User: The target is a C-type lysozyme inhibitor domain-containing protein from Bacteroidota.

Target sequence: MRHTYLFVLLTFVATSISTSCIKEKETQPMSCVLETANAVFTEASIEVTYTLEVSGDYQVASFYYYDETGKVIIENPTGPSSITVALTNQKLLKAGAEGSVKTGAMKVSYTAQTNTNLYTGSDQCVQTTQ

Starting minibinder: NEFLEEFKELFQELQNIVLIYFLDVREDYEREGRIDGRKLRRDVRSFVKQGGVSPEMRELRDKLSEEEREELEEWIEEEIRRLIQ

Here is the predicted structure of the unmutated complex.
Amino acid sequence: MRHTYLFVLLTFVATSISTSCIKEKETQPMSCVLETANAVFTEASIEVTYTLEVSGDYQVASFYYYDETGKVIIENPTGPSSITVALTNQKLLKAGAEGSVKTGAMKVSYTAQTNTNLYTGSDQCVQTTQ
Amino acid sequence: NEFLEEFKELFQELQNIVLIYFLDVREDYEREGRIDGRKLRRDVRSFVKQGGVSPEMRELRDKLSEEEREELEEWIEEEIRRLIQ
């Protein structure tokens, strides 16, 4: 008589993993509103590099800068960004960002080097776990 | 103070460039019909801290006491409000 019943009892590991409730301290996101100081230039034309730098656990809601057309807004950038623009008339030099960090950093900056001047600006937001 | 008055004269002479410096505040006013006073005050403080928009403004700013720089900041805030509104 061939009747081998292999009864695999699926043990519900009701794993009860209980809930050894994790009481670890959670780092709360810190709100960041970044904005470089305003600047203007005196040259007939310049080339400006605007930079968004990020690290760690961050969320960028927006990054903006000024170019020939005015304010340019990039919504929800997914990572760092570097944008070079040419300005042929006096314009506002400014960049900013909004977002949050848990354990991480956000930084905005600009740099323009000419024969006679260096234009720079930055702002940053940093949070560590402790 | 003679340097303070010279700064104000140069500020007014260069007001078109100065208004570019304050473009963000101007855009807020044009869009919303009012000026954010905290933003304006912050930008005025930055303007003086950087030495304005020309090397000559910076040289004049360097000759001002802290009290005179505060007086200048108040004057600039009022002047920007007048120019924008």
């Amino acid at each position: 008589m061939r009747h081998t019943y292999l009864f695999v009892l699926l043990t519900f590991v009701a794993t009860s993993i209980s809930t050894s409730c994790i009481k670890e301290k959670e780092t709360q996101p810190m709100s960041c509103v970044l904005e470089t100081a305003n600047a203007v230039f005196t040259e007939a034309s310049i080339e400006v590099t605007y930079t968004l730098e990020v690290s760690g656990d961050y969320q960028v809601a927006s990054f903006y800068y000024y170019d020939e057309t005015g304010k340019v807004i990039i919504e929800n950038p997914t990572g760092p960004s570097s944008i070079t623009v040419a300005l042929t008339n006096q314009k506002l030099l400014k960049a900013g960002a909004e977002g949050s960090v848990k354990t991480g950093a956000m930084k905005v900056s600009y740099t323009a080097q000419t024969n006679t001047n260096l234009y720079t600006g930055s702002d940053q937001c940093v949070q560590t776990t402790q | 103070n003679e340097f303070l008055e010279e700064f104000k004269e140069l500020f007014q002479e260069l007001q078109n460039i100065v208004l570019i410096y304050f473009l963000d505040v101007r855009e807020d006013y044009e869009r919303e019909g009012r000026i954010d006073g905290r933003k304006l005050r912050r930008d005025v403080r930055s303007f003086v801290k950087q030495g304005g928009v020309s090397p000559e403004m910076r040289e004049l700013r360097d000759k001002l006491s802290e009290e005179e720089r505060e007086e200048l900041e108040e004057w600039i805030e009022e002047e920007i409000r007048r120019l924008i509104q």

Reply: All structures and binding outcomes here are computed predictions, not measurements.

User: Does a binder with tyrosine in place of Ile20 and serine in place of Tyr21 outperform the starting design?

Reply: No, it is predicted to bind far worse. In the starting design's first helix, Ile20 nestles against the target's Val40, Gln90, Lys91 and Leu92, while Tyr21 lies along its Asn38–Val40 loop and hydrogen-bonds to Asn38. The variant cannot be placed reliably, and either mutation could be responsible.

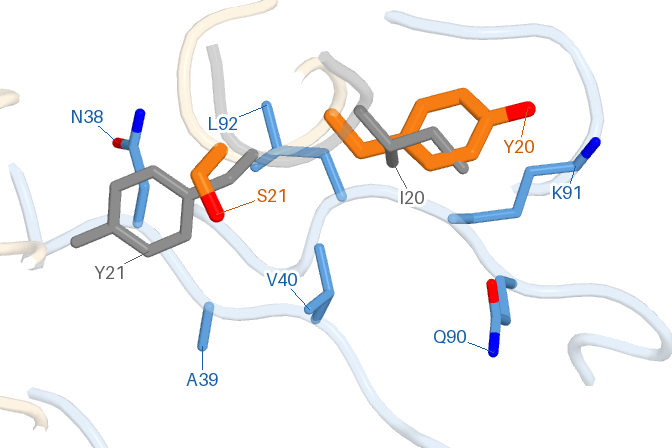
Tyrosine at 20 and serine at 21, overlaid on the earlier pose near Asn38, Val40 and Leu92, with old side chains gray, new ones orange and target residues blue. These views use one predicted model apiece and draw its polar contacts as dashes; the description keeps to bonds found in a majority of the models.

User: I only have budget for improvements. Does glutamine in place of Leu23, with arginine in place of Lys39, qualify?

Reply: It qualifies; predicted binding rises sharply, and this becomes the working design. Leu23 rested against the target's Tyr66 and Leu92, which glutamine only grazes. On the second helix, Lys39 had no lasting contact, but arginine forms a salt bridge with the target's Glu35, despite the positive Lys94 nearby. The binder's Asp24 also gains a hydrogen bond to the target's Asn38, and its Glu27 meets Tyr66, while its Val53 leaves Val40. The salt bridge plausibly helps, though this round cannot separate the mutations.

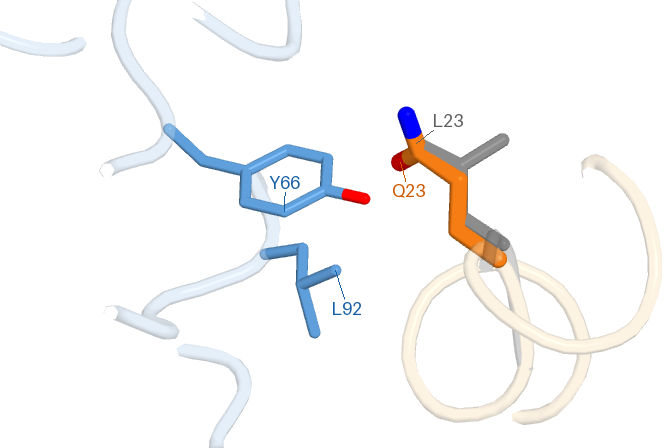
Glutamine in place of Leu23, beside the target's Tyr66 and Leu92.

User: Say what lysine in place of Arg42 does to the interaction.

Reply: It loosens the predicted interaction. Both side chains reach from the second helix to form a salt bridge with the target's Glu35, so charge alone seems insufficient. Arginine's broad guanidinium group may engage that residue better than lysine's single amine.

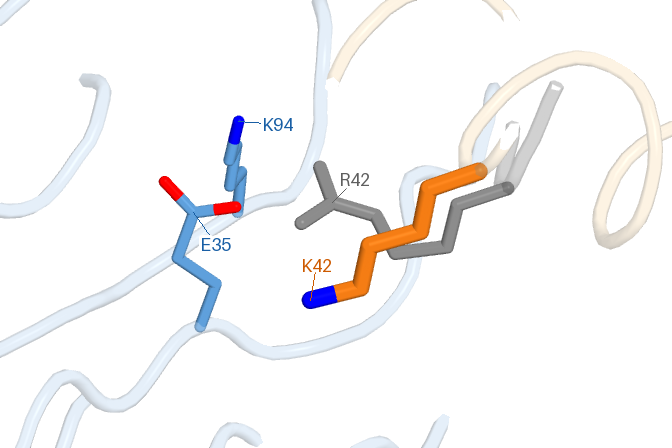
Lysine in place of Arg42, with the target's Glu35 and Lys94.

User: State whether tyrosine in place of Asp24 is favourable or unfavourable.

Reply: Unfavourable, by prediction. Asp24, on the first helix, forms a salt bridge with the target's Lys94 and a hydrogen bond with Asn38. Tyrosine merely leans against Lys94. Losing those polar links apparently outweighs removing a negative charge near the target's Glu35.

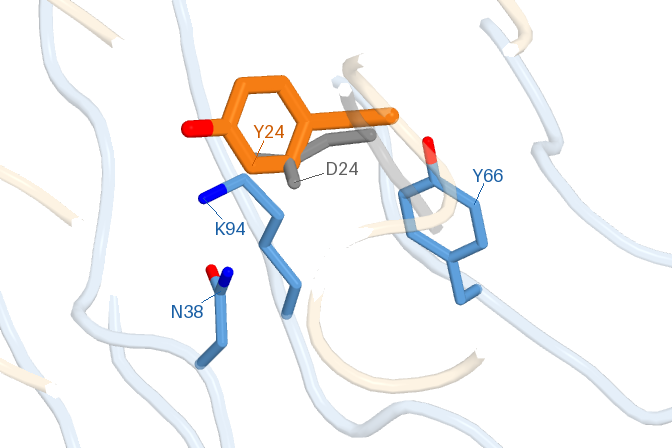
Tyrosine in place of Asp24, among the target's Asn38, Tyr66 and Lys94.

User: What happens if we go with leucine in place of both Tyr21 and Arg39?

Reply: Predicted binding gets weaker. Leu21 still covers the target's Asn38–Val40 loop and keeps the hydrogen bond from its own backbone, but loses tyrosine's bond to the Asn38 backbone. The binder's Gln50 loses its bond there too. Leu39, being uncharged, gives up the salt bridge to the target's Glu35. Any of these losses could contribute.

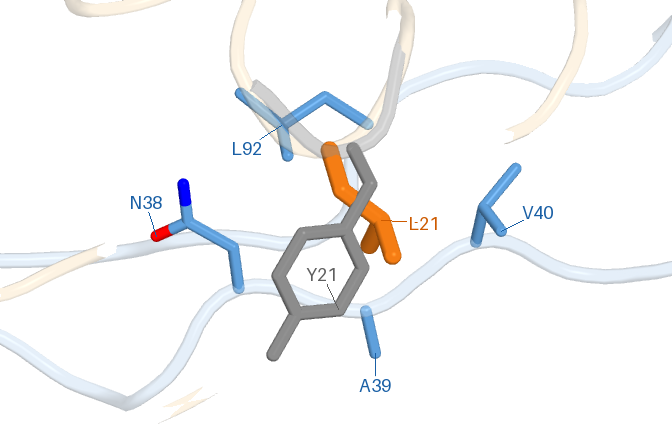
Leucine in place of Tyr21, by the target's Asn38, Ala39 and Val40.

User: Choose one label for leucine in place of Ile20: beneficial, detrimental or neutral.

Reply: Detrimental, with a large predicted loss. Leucine still meets the target's Val40 and Gln90 but drops Lys91 and Leu92. The two side chains are equally large and similarly hydrophobic, so isoleucine's branching close to the backbone probably fits this patch better.

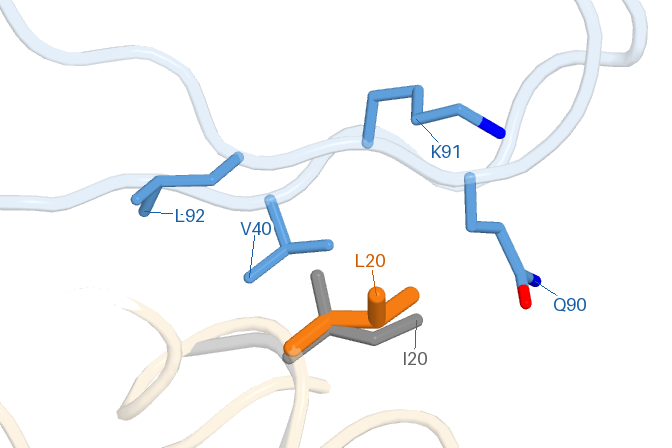
Leucine in place of Ile20, with the target's Val40, Gln90, Lys91 and Leu92.

User: Does glycine in place of Ile17, with histidine in place of Arg42, outperform the working design?

Reply: No, it falls far behind in the predictions, with no dependable binding position. Glycine removes a first-helix side chain that touched the target's Val40 and Gln90, and may destabilise the helix. Histidine is shorter than arginine and mostly uncharged, a poorer partner for the target's Glu35. Their shares of the loss are unknown.

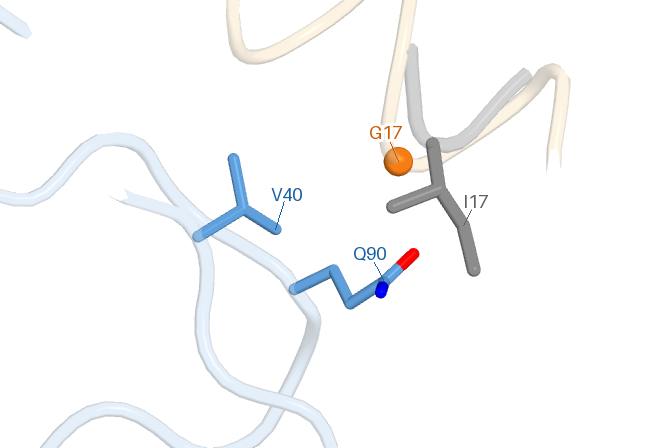
Glycine in place of Ile17, near the target's Val40 and Gln90.

User: Is arginine in place of Ile20, with serine in place of Gln23, worth my budget?

Reply: It isn't; predicted binding goes down. Of isoleucine's partners on the target, Arg20 keeps only Gln90, while Ser23 just brushes Leu92. Neighbouring contacts shift too, with the binder's Glu27 leaving the target's Tyr66. A long, charged side chain probably suits the Val40 and Leu92 patch poorly, although serine may also matter.

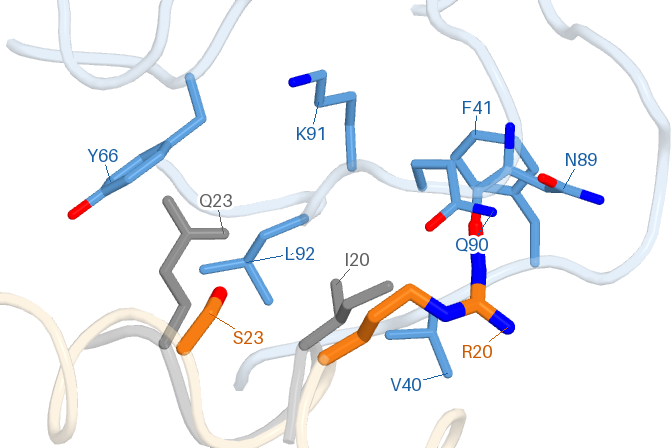
Arginine at 20 and serine at 23, near the target's Val40, Tyr66, Gln90 and Leu92.

User: What does aspartate in place of Glu32 do to the interaction?

Reply: It tightens the predicted interaction, and the working design takes it on. The mutation shortens an acidic side chain on the first helix. Neither version stays in touch with the target, so the contacts do not explain the gain.

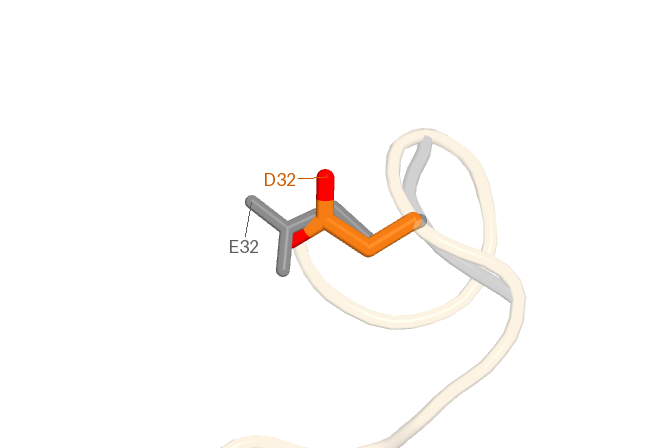
Aspartate in place of Glu32, with no target residue close enough to draw.

User: Is leucine in place of Asp24, with glutamate in place of Arg42, favourable or unfavourable?

Reply: Strongly unfavourable in the prediction, which finds no convincing way to seat the binder. Leucine cannot reproduce aspartate's polar links to the target's Lys94 and Asn38, and glutamate puts a negative charge where arginine paired with Glu35. Both plausibly hurt.

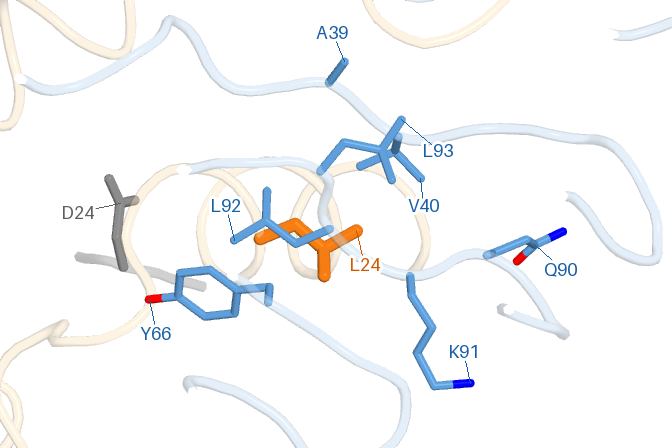
Leucine in place of Asp24, overlaid on the earlier pose near the target's Val40, Tyr66 and Leu92.

User: What happens with valine in place of Ile17 and arginine in place of Gln50?

Reply: Binding is expected to weaken. Valine keeps isoleucine's contact with the target's Gln90. On the second helix, Arg50 retains glutamine's hydrogen bond to the target's Asn38 backbone and adds bonds to Tyr110 and the Thr120 backbone. These contacts leave the decline unexplained, and show that extra hydrogen bonds do not guarantee a better result.

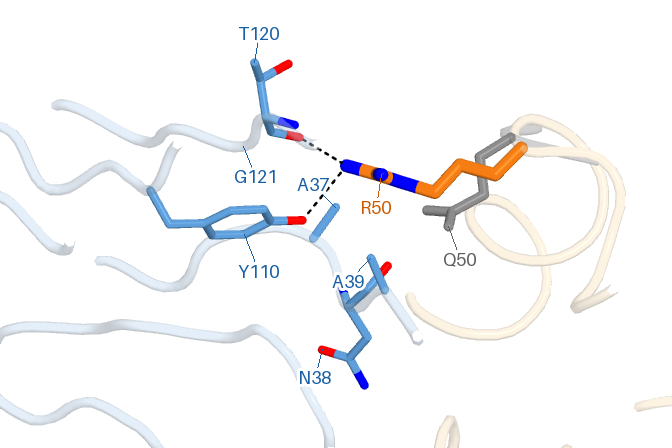
Arginine in place of Gln50, with the target's Asn38, Tyr110 and Thr120.

User: Which label fits glutamine in place of Asp43: beneficial, detrimental or neutral?

Reply: Neutral; predicted binding is about the same, so the working design keeps aspartate. From the second helix, Asp43 only skims the target's Asn38. The longer glutamine also approaches Glu35 and Lys94, but apparently too lightly to matter.

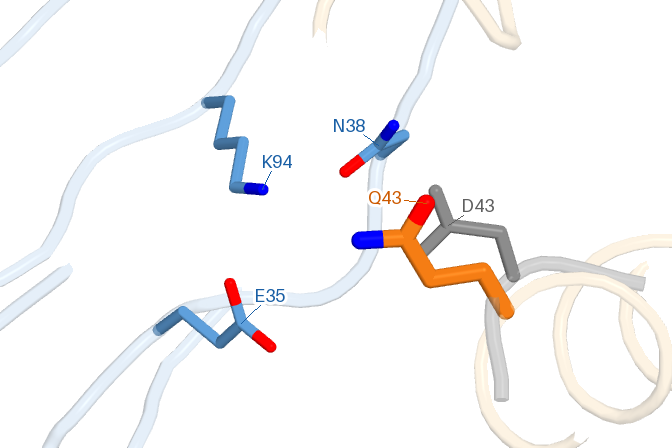
Glutamine in place of Asp43, near the target's Glu35, Asn38 and Lys94.

User: Does glutamate in place of Arg42, on its own, outperform the working design?

Reply: No, it underperforms by a wide predicted margin. Arginine lies against the target's Glu35 and pairs with its charge, whereas glutamate holds no contact with the target, probably because the acids repel. This reversal is therefore costly even with the binder's Asp24 intact.

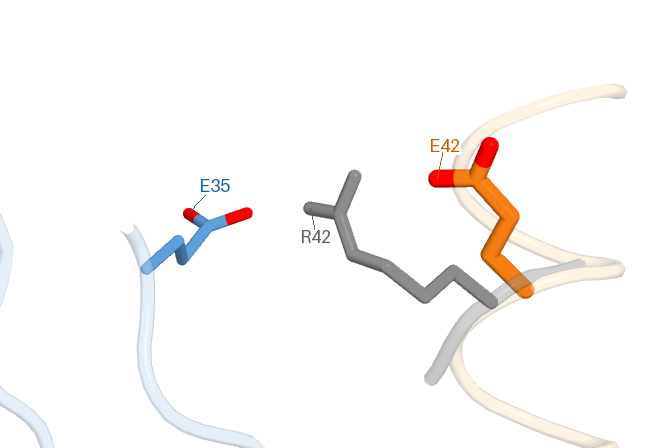
Glutamate in place of Arg42, with the target's Glu35.

User: Does lysine in place of Tyr21 qualify for my budget?

Reply: It doesn't; predicted binding drops steeply, and the binder's placement becomes uncertain. Tyrosine offers the target's Asn38–Val40 loop a broad ring and a hydrogen bond to its backbone. A flexible, charged lysine probably cannot reproduce that fit.

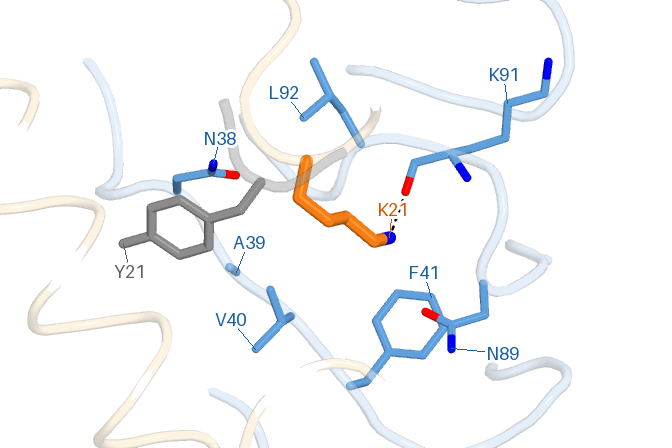
Lysine in place of Tyr21, near the target's Asn38, Ala39 and Val40.

User: Say what proline in place of Gln50 does to the interaction.

Reply: It greatly loosens the predicted interaction, leaving no trustworthy bound arrangement. Proline cannot donate glutamine's hydrogen bond to the target's Asn38 backbone, and it may also distort the binder's second helix.

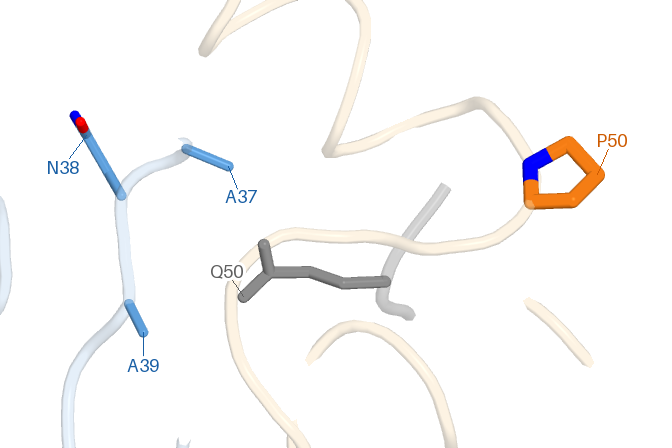
Proline in place of Gln50, overlaid on the earlier pose by the target's Ala37, Asn38 and Ala39.

User: State whether asparagine in place of Asp43 is favourable or unfavourable.

Reply: Favourable, by prediction, and it joins the working design. Like aspartate, asparagine only grazes the target's Asn38, so no new contact accounts for the gain. Removing the charge is not the whole explanation, since glutamine did that without benefit. Asparagine's shorter length may also matter.

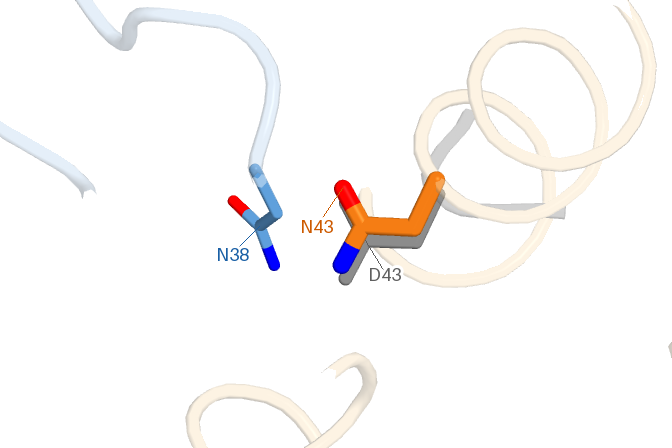
Asparagine in place of Asp43, beside the target's Asn38.

User: What happens if we go with leucine in place of Tyr21 alone?

Reply: Predicted binding gets weaker, even with the binder's Arg39 retained. Leucine again covers the target's Asn38–Val40 loop, but the bonds from binder positions 21 and 50 to the Asn38 backbone disappear. The binder's Arg42 also sits less snugly against the target's Glu35. Hydrophobic contact seems to replace only part of what tyrosine does.

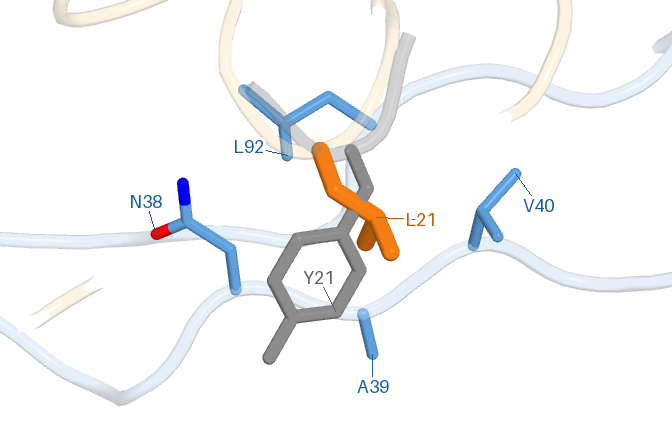
Leucine in place of Tyr21, with the target's Asn38, Ala39, Val40 and Leu92.

User: Which design comes out best, and what does this target want from a binder?

Reply: The best carries Gln23, Asp32, Arg39 and Asn43. It is predicted to bind far better than the start, with a confidently modelled interface.

Final sequence: NEFLEEFKELFQELQNIVLIYFQDVREDYERDGRIDGRRLRRNVRSFVKQGGVSPEMRELRDKLSEEEREELEEWIEEEIRRLIQ

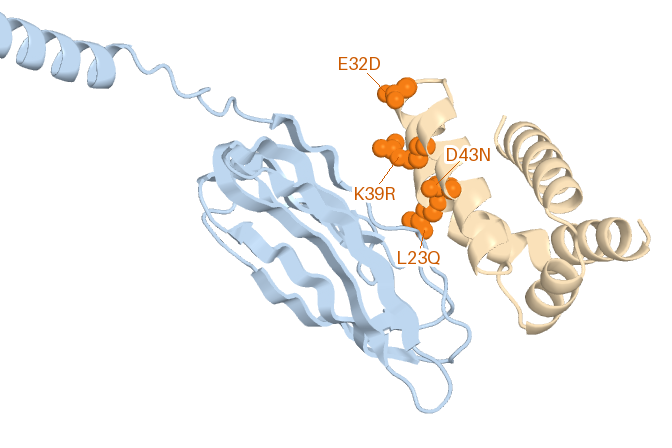
The final complex, with the target pale blue, the binder pale orange and side chains that differ from the start as orange spheres.

The predictions favour a closely fitted first helix. The binder needs isoleucine at 20 against the target's Val40 and Gln90–Leu92, and tyrosine at 21 to cover the Asn38–Val40 loop and bond to its backbone. Aspartate suits 24, where it engages the target's Lys94 and Asn38. At the edges, the binder's Ile17 meets the target's Gln90, and its Glu27 hydrogen-bonds to Tyr66.

On the second helix, they favour arginines facing the target's Glu35. In the final model, Arg39 makes the salt bridge, while Arg42 rests against Glu35 and bonds to its backbone. Gln50 supplies a further hydrogen bond to the target's Asn38 backbone. Asp32 and Asn43 help for reasons the contacts do not reveal, and the benefit of Gln23 with Arg39 is shown only for the pair.

The predictions argue against an acid at 42, lysine at 21, tyrosine at 24 and proline at 50. Even conservative swaps are best avoided at the key positions, since leucine at 20 and lysine at 42 both lower predicted binding.